# A nanobody against sarcosine oxidase subunit gamma

The target, sarcosine oxidase subunit gamma from an unclassified Mesorhizobium (possibly one domain of it): MTDLSHGRTAIRIAGPKAEWVLAKFFAIDFALPAFPIGSGRSTTHHDVFAQIQRTGADQFDIYVFRSFARSFWKALCHASEEVGYEVQ

The starting binder, a nanobody numbered sequentially along its chain: QVQLQESGGGLVQAGGSLRLSCAASGRISHINFMAWFRQTPGKEREFVAAIIWSIGVTLYADSVKGRLTISRGNAKNTVSLQMNVLKPDDTAVYYCAAALRGRPELFSYWGQGTQVTVSS

Folding the sequences together gives this model.
Amino acid sequence: MTDLSHGRTAIRIAGPKAEWVLAKFFAIDFALPAFPIGSGRSTTHHDVFAQIQRTGADQFDIYVFRSFARSFWKALCHASEEVGYEVQ
Amino acid sequence: QVQLQESGGGLVQAGGSLRLSCAASGRISHINFMAWFRQTPGKEREFVAAIIWSIGVTLYADSVKGRLTISRGNAKNTVSLQMNVLKPDDTAVYYCAAALRGRPELFSYWGQGTQVTVSS
Repeated sequence: MTDLSHGRTAIRIAGPKAEWVLAKFFAIDFALPAFPIGSGRSTTHHDVFAQIQRTGADQFDIYVFRSFARSFWKALCHASEEVGYEVQ
Repeated sequence: QVQLQESGGGLVQAGGSLRLSCAASGRISHINFMAWFRQTPGKEREFVAAIIWSIGVTLYADSVKGRLTISRGNAKNTVSLQMNVLKPDDTAVYYCAAALRGRPELFSYWGQGTQVTVSS
């Protein structure tokens, strides 16, 4: 495990809906044929540059060079609200 | 109101393992996120891991990926943090936190914290 660099955030996202969540946030085709295990992509979201690497079938590492948490956290919350508003 | 209760902290030798648990009670139907944070004296609380309840997605800080695992616990609205290959740098008070549906950027509920001490 590598020590974190100053001013940079790296997060691992995992789970069966990891692709679905990331697709709501980044304009990339996350399907496995288009984004194979071991490969990476660079992209932006709201002027935040991110490097995304697929490290497993349902697992990605995300590296951002600016504050990542606020924008990414909002995207996760919006995605979860779409699912979490289904019935009780 | 939501109440969070951590358990499982303690003293462990470096290289060892420990499992923390956090149980939520009260008005728990609105919880969508549960997370672990940690804090050492003189520093700000540090994100460790989170689970998004509705979609089953987990997130980890880079400093803990591969060693710490957040998962749903056995009991309803319980999460666990399995901690393996512990290092002295993991020594901290670990806090459970929850965020409600509709307020995704705010962790409004916090546990009292549980001390984890990793000796060399």

The site combines a strand with a helical face. The target's strand residues A10, R12 and A14 form backbone hydrogen bonds with the binder's D62, Y60 and T58. CDR2 also reaches the target's K17, W20 and V83, while CDR1 and CDR3 meet the helical surface running through its W73, C77, S80 and E81.

All structures and binding effects described here are computed, and none is measured in a laboratory. Each variant is built on the working design, the best binder up to that point, and compared with it.

## CDR2 and the helical face

The change I52M replaces a CDR2 isoleucine that only grazes the target's L76 and S80. With it, the complex is predicted to be about as stable as before. Methionine reaches the target's V21 and S80, but the binder's L59 loses its packing against the target's W73, so gains and losses may cancel. The change is not kept.

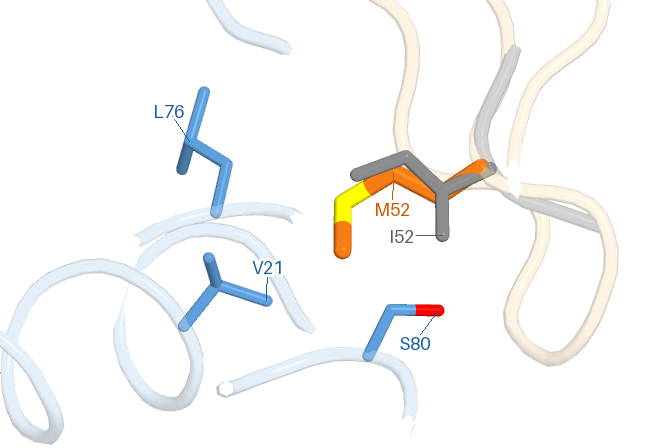
I52M near the target's V21, L76 and S80, with the old side chain in gray, the new one in orange and target residues in blue. Throughout, dashed lines are the polar contacts of just the one model drawn; a bond that most other predictions lack is treated as absent in the text.

I52V shortens the same lightly engaged isoleucine. The variant is a comparable predicted hit to the working design. Valine just brushes the target's S80, and the position seems indifferent among these aliphatic side chains. Isoleucine stays.

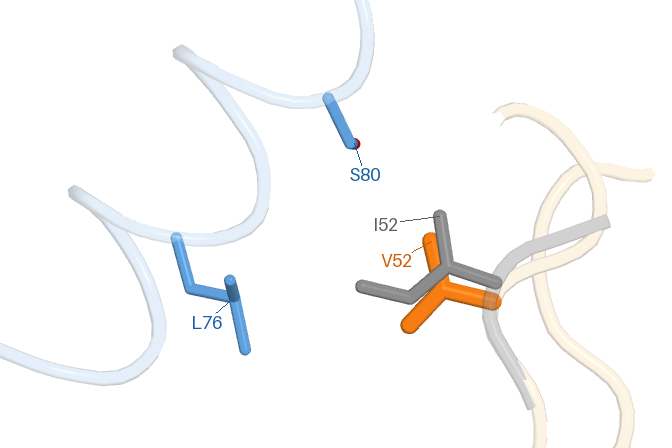
I52V beside the target's L76 and S80.

The next variant combines F33H, G102Y and F107M. In the binder, F33 lies against the target's W73 and C77, the backbone of G102 hydrogen-bonds to the target's E81, and F107 also rests on W73. The set appears unfavorable to predicted binding and is dropped. No reliable pose emerges. Removing both phenylalanines from the tryptophan could be costly, but the changes cannot be judged separately.

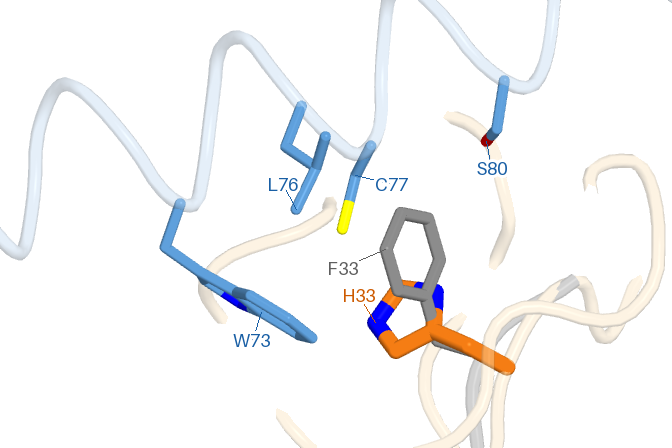
F33H with the target's W73, L76, C77 and S80.

V57Q alters a CDR2 valine that sits against the target's I13 and K17. The variant shows greatly reduced binding in the model, with no dependable pose. A longer, polar side chain probably fits poorly where a compact hydrocarbon meets isoleucine and the stem of a lysine. Valine is retained.

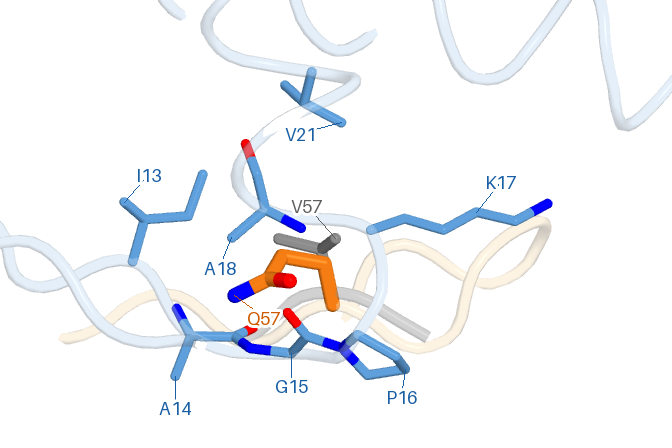
V57Q, laid onto the earlier design's pose, with the target's I13, K17, A18 and V21.

I55V trims a CDR2 residue that touches the target's K17, W20 and V83. Predicted recognition of the target is greatly improved, and this becomes the working design. Valine keeps K17 and V83 and trades W20 for the target's V87. Meanwhile the binder's I52 reaches the target's V21, and the binder's N32 moves its hydrogen bond from the target's S80 to the C77 backbone. Although some other contacts lapse, the smaller side chain may let the loops seat better.

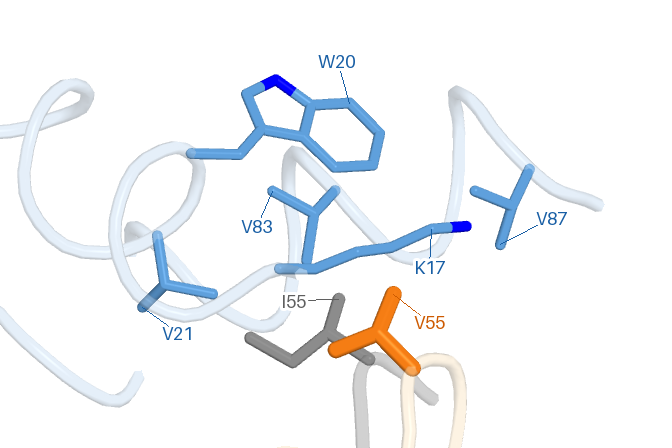
I55V among the target's K17, W20, V21, V83 and V87.

## CDR1 position 33 and the strand edge

F33D exchanges a CDR1 ring that now lies on the target's L76, C77 and S80. It likely makes the nanobody a far looser binder and is rejected. The modelled pose is different, with aspartate forming a salt bridge to the target's K24. A charge is presumably a poor replacement for a ring on the largely nonpolar original patch.

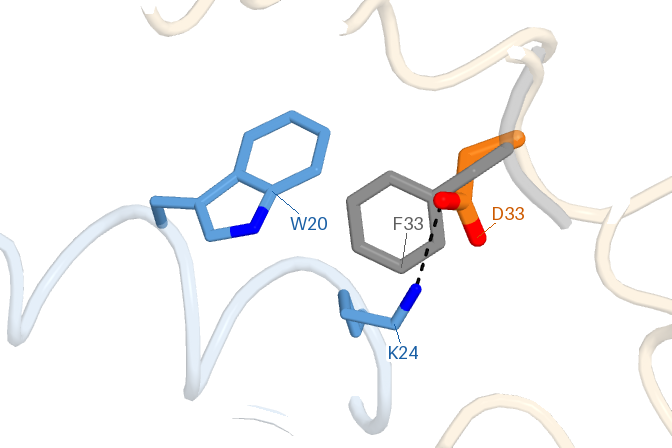
F33D with the target's W20 and K24, the old binder laid onto the new pose.

F33L, T58G and L59K arrive together. Besides the F33 contacts just described, they involve the binder's T58, hydrogen-bonded to the backbone of the target's A14, and its L59, which nestles against the target's I11, I13 and L76. With these changes, the complex is expected to be much less stable, so they are discarded. The model finds no convincing pose. Glycine could loosen the strand pairing and lysine brings charge to a hydrophobic patch, though no single cause is isolated.

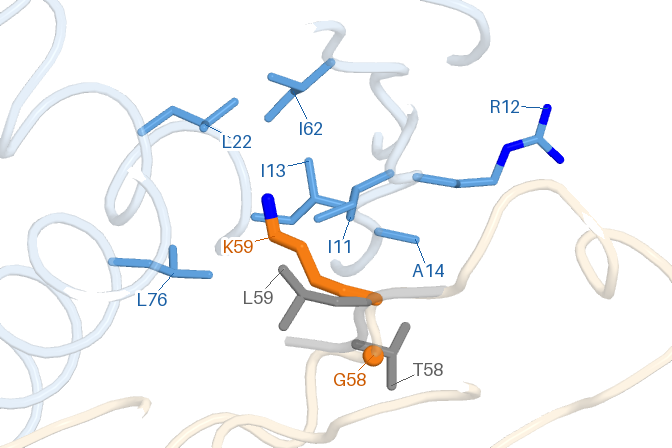
L59K and T58G, laid onto the earlier design's pose, near the target's I11, R12, I13, A14 and L76.

V55N, V57T and L59F all fall in CDR2. There V55 touches the target's K17, V83 and V87, V57 its I13, K17 and A18, and L59 its I11, I13 and L76. The variant is a far weaker predicted hit than the working design, which stands. Its placement is uncertain. Added polarity at the valines or added bulk at the leucine could each disturb this nonpolar row.

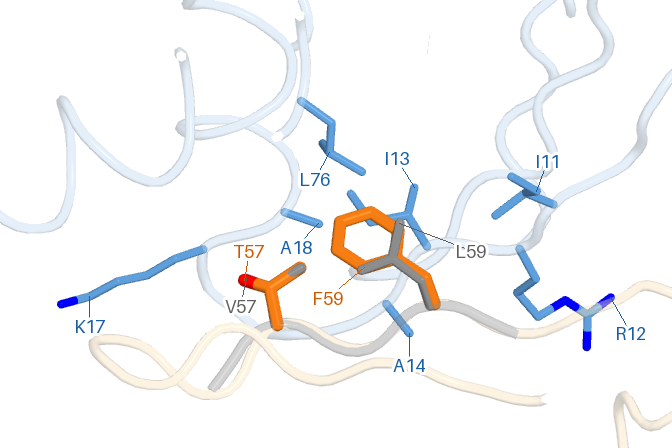
L59F and V57T, laid onto the earlier design's pose, with the target's I11, I13, K17, A18 and L76.

F33Q puts a neutral amide in place of the ring on the target's L76, C77 and S80. In the model it proves strongly unfavorable to binding and is set aside. Glutamine hydrogen-bonds to the target's W73 and still touches C77, but the pose shifts, and the binder's F47 loses W73. As with aspartate, a new polar interaction seems unable to replace the ring's packing.

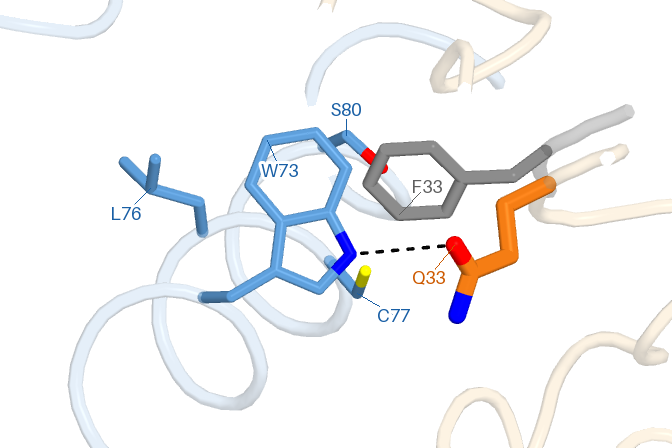
F33Q with the target's W73, L76, C77 and S80.

## The loops around the target's C77 and E81

A99H enlarges a CDR3 alanine that has no steady contact with the target. The variant shows improved predicted binding and becomes the working design. Histidine packs against the target's C77, while the binder's N32 gains packing and a hydrogen bond to the backbone at the target's E81. The ring probably fills unused space beside the helix.

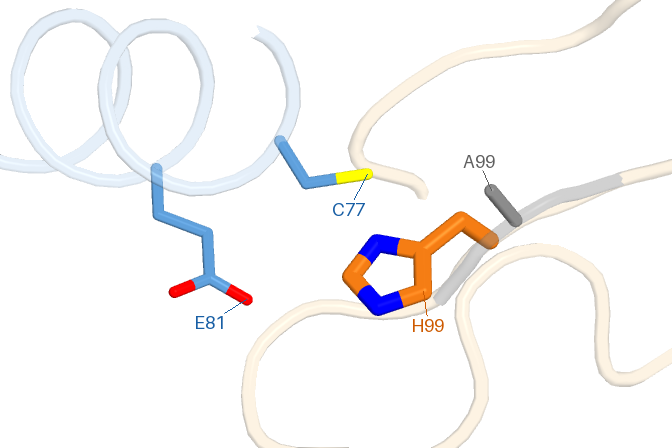
A99H near the target's C77 and E81.

L106P changes a CDR3 leucine lying across the target's W73, K74 and C77. Computed recognition is about equal to that of the working design, which remains as it is. Proline covers the same residues, suggesting that either nonpolar side chain serves. Extra packing elsewhere may offset the hydrogen bonds that the binder's N32 loses.

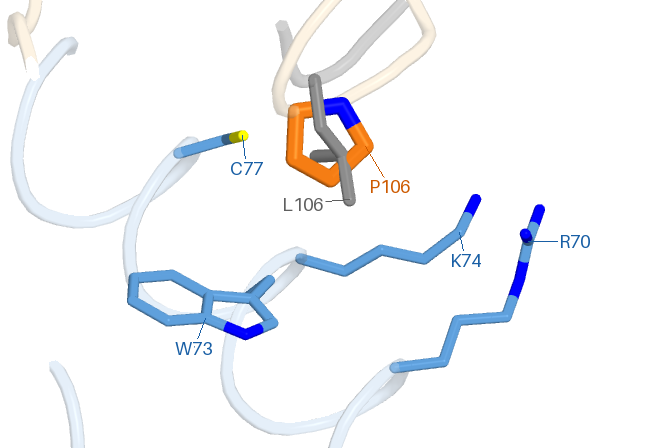
L106P with the target's R70, W73, K74 and C77.

S54F replaces a CDR2 serine that skims the target's S80, V83, G84 and V87. It is predicted to make the nanobody a much looser binder and is not adopted. The ring lands on the target's G84, and the binder's N32 loses its hydrogen bonds to the helix backbone. The bulk may pry neighboring CDR1 out of position.

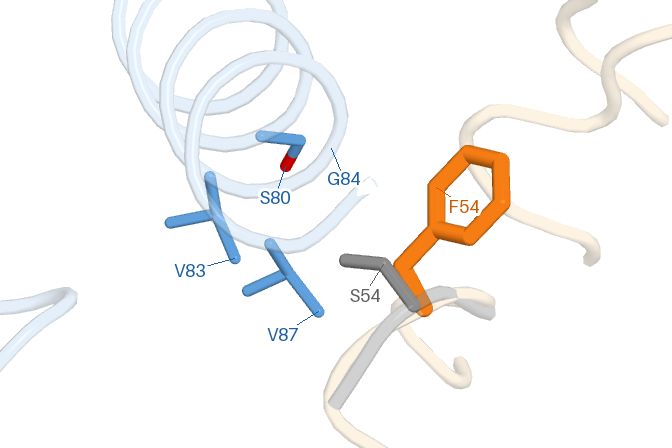
S54F with the target's S80, V83, G84 and V87.

Another variant joins N32I, S54Y and L59W. The binder's N32 hydrogen-bonds to the backbone of the target's C77 and E81 and rests on S80 and E81. The binder's S54 lightly meets the same helical face, and its L59 covers the target's I11, I13 and L76. If the binder acquires all three changes, the modelled complex is far less stable, and the set is rejected. No trustworthy pose is found. Crowding by the large rings and loss of the amide are both plausible causes.

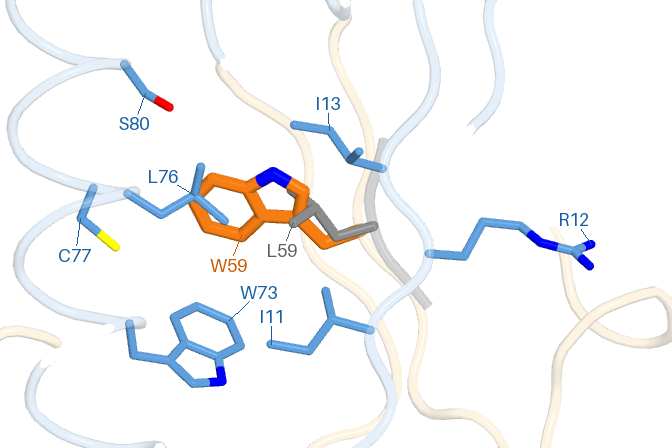
L59W with the target's I11, I13, W73 and L76.

N32I alone replaces that asparagine at the target's C77, S80 and E81. This binder is a far weaker predicted hit, so asparagine stays. Isoleucine still packs on S80 and E81, but its side chain cannot hydrogen-bond, and the binder's R101 and G102 lose their hold on E81. The amide seems to organize this corner, and its removal could by itself explain much of the preceding variant's loss.

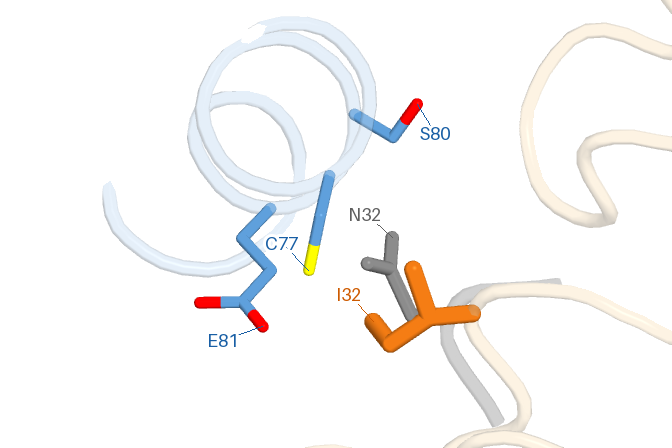
N32I beside the target's C77, S80 and E81.

## CDR3 and its CDR2 neighbors

T58V, R101Y and L106P are combined. The binder's T58 hydrogen-bonds to the target's A14, R101 lies on the target's E81 and Y85, and L106 spans its W73, K74 and C77. Together the changes appear favorable to predicted binding, and all enter the working design. Valine keeps the backbone pairing with A14 and packs there in place of the hydroxyl's bond. Tyrosine and proline keep their predecessors' partners. Since L106P alone makes little difference, the gain probably involves T58V, R101Y or both.

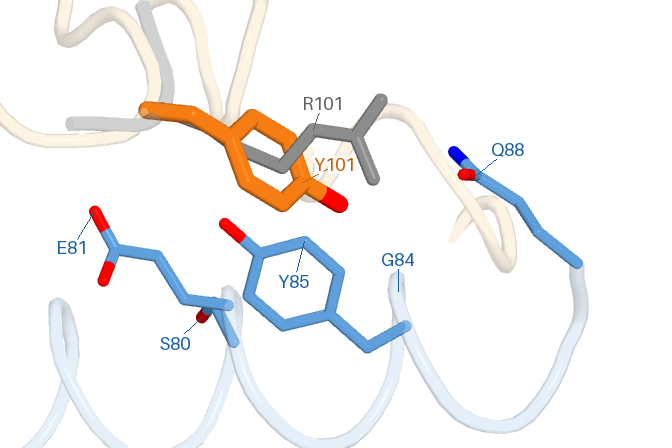
R101Y with the target's S80, E81, G84 and Y85.

H30T, I52F and G102H follow. The binder's H30 has no lasting target contact, I52 touches the target's V21 and S80, and the G102 backbone bonds to the target's E81. The variant shows sharply reduced computed binding and is dropped. Phenylalanine meets the target's L76 and S80 but not V21. Histidine 102 keeps the bond to E81 and adds one to the target's Y85, while threonine stays out of contact. The larger rings may crowd the interface, but the contacts do not clearly explain the loss.

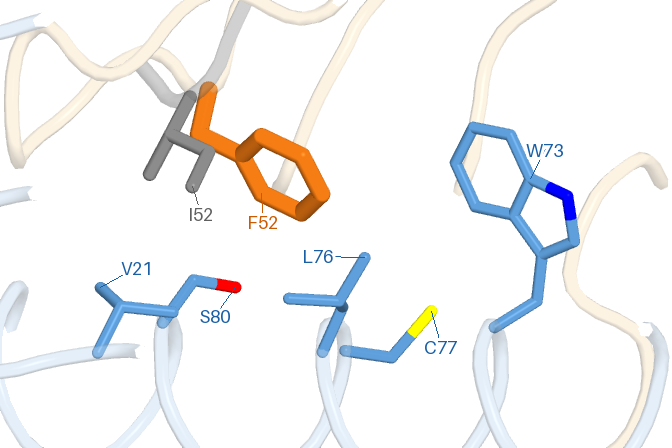
I52F with the target's V21, W73, L76, C77 and S80.

P106K exchanges the proline resting on the target's W73, K74 and C77. Predicted recognition is far poorer than in the working design, so proline remains. Lysine makes no steady contact, and the binder's F107 also leaves W73. A positive charge near the target's K74 probably suits this spot less than leucine or proline does.

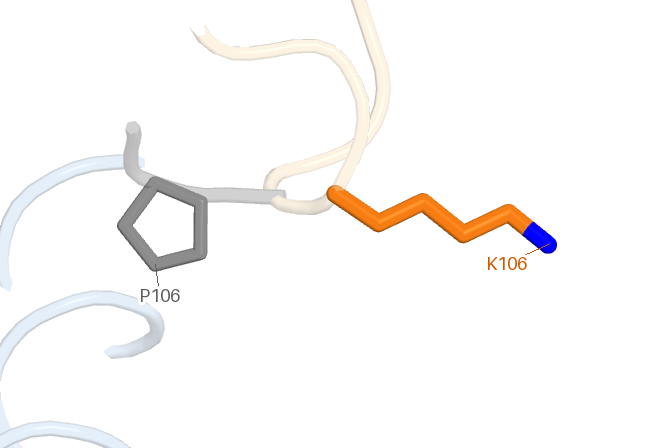
P106K, with the old binder laid onto the new pose and no target residue close enough to draw.

G102A adds a methyl group to the glycine whose backbone bonds to the target's E81. It likely leaves the binder neither tighter nor looser, and glycine is kept. The bond persists, as expected for an interaction made by the main chain.

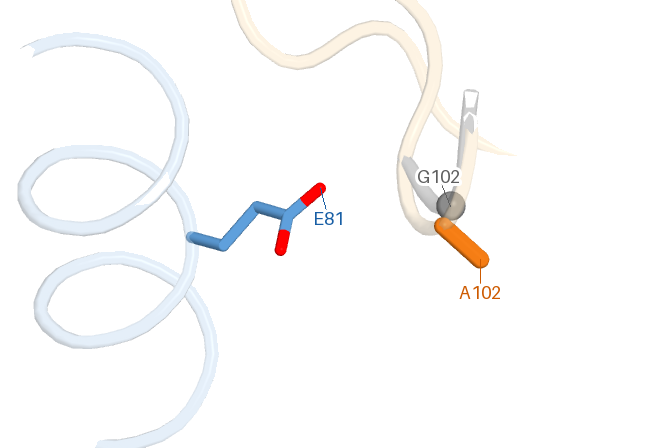
G102A beside the target's E81.

## The assembled interface

The best design carries I55V, T58V, A99H, R101Y and L106P. It is predicted to bind far better than the starting nanobody, and its interface is modelled with confidence.

Its sequence: QVQLQESGGGLVQAGGSLRLSCAASGRISHINFMAWFRQTPGKEREFVAAIIWSVGVVLYADSVKGRLTISRGNAKNTVSLQMNVLKPDDTAVYYCAAHLYGRPEPFSYWGQGTQVTVSS

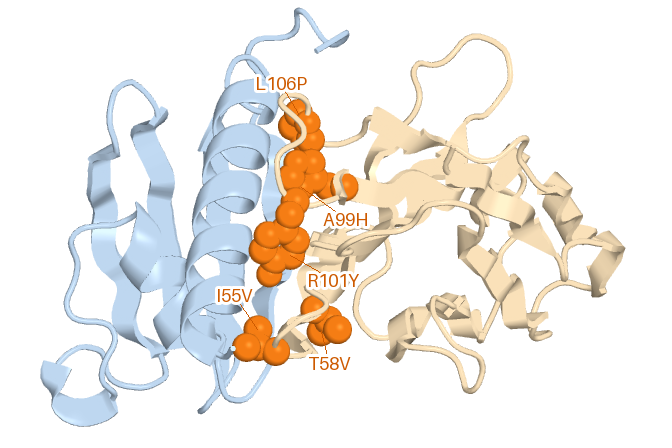
The final complex, with the target in pale blue, the binder in pale orange and side chains that differ from the start as orange spheres.

## What the target wants

Along the target's strand, the predictions favor backbone pairing through binder positions 58, 60 and 62, with compact nonpolar side chains nearby. These are valine at 55 and 57, facing the target's K17 and its neighbors, and leucine at 59 over the target's I11 and I13, although 59 is only ever varied in combination.

On the helical face, they favor the binder's N32 for hydrogen bonds to the target's backbone, F33 and H99 against the target's C77, and leucine or proline at 106 across the target's W73, K74 and C77. The binder's F47 and F107 also cover W73. Binder positions 52 and 102 tolerate modest changes, and V58 and Y101 are supported only as part of a set.

The predictions argue against polar or charged replacements at binder positions 33 and 57, lysine at 106, a bulky ring at 54 and loss of the amide at 32. A new hydrogen bond or salt bridge does not appear to repay the loss of well-fitted packing.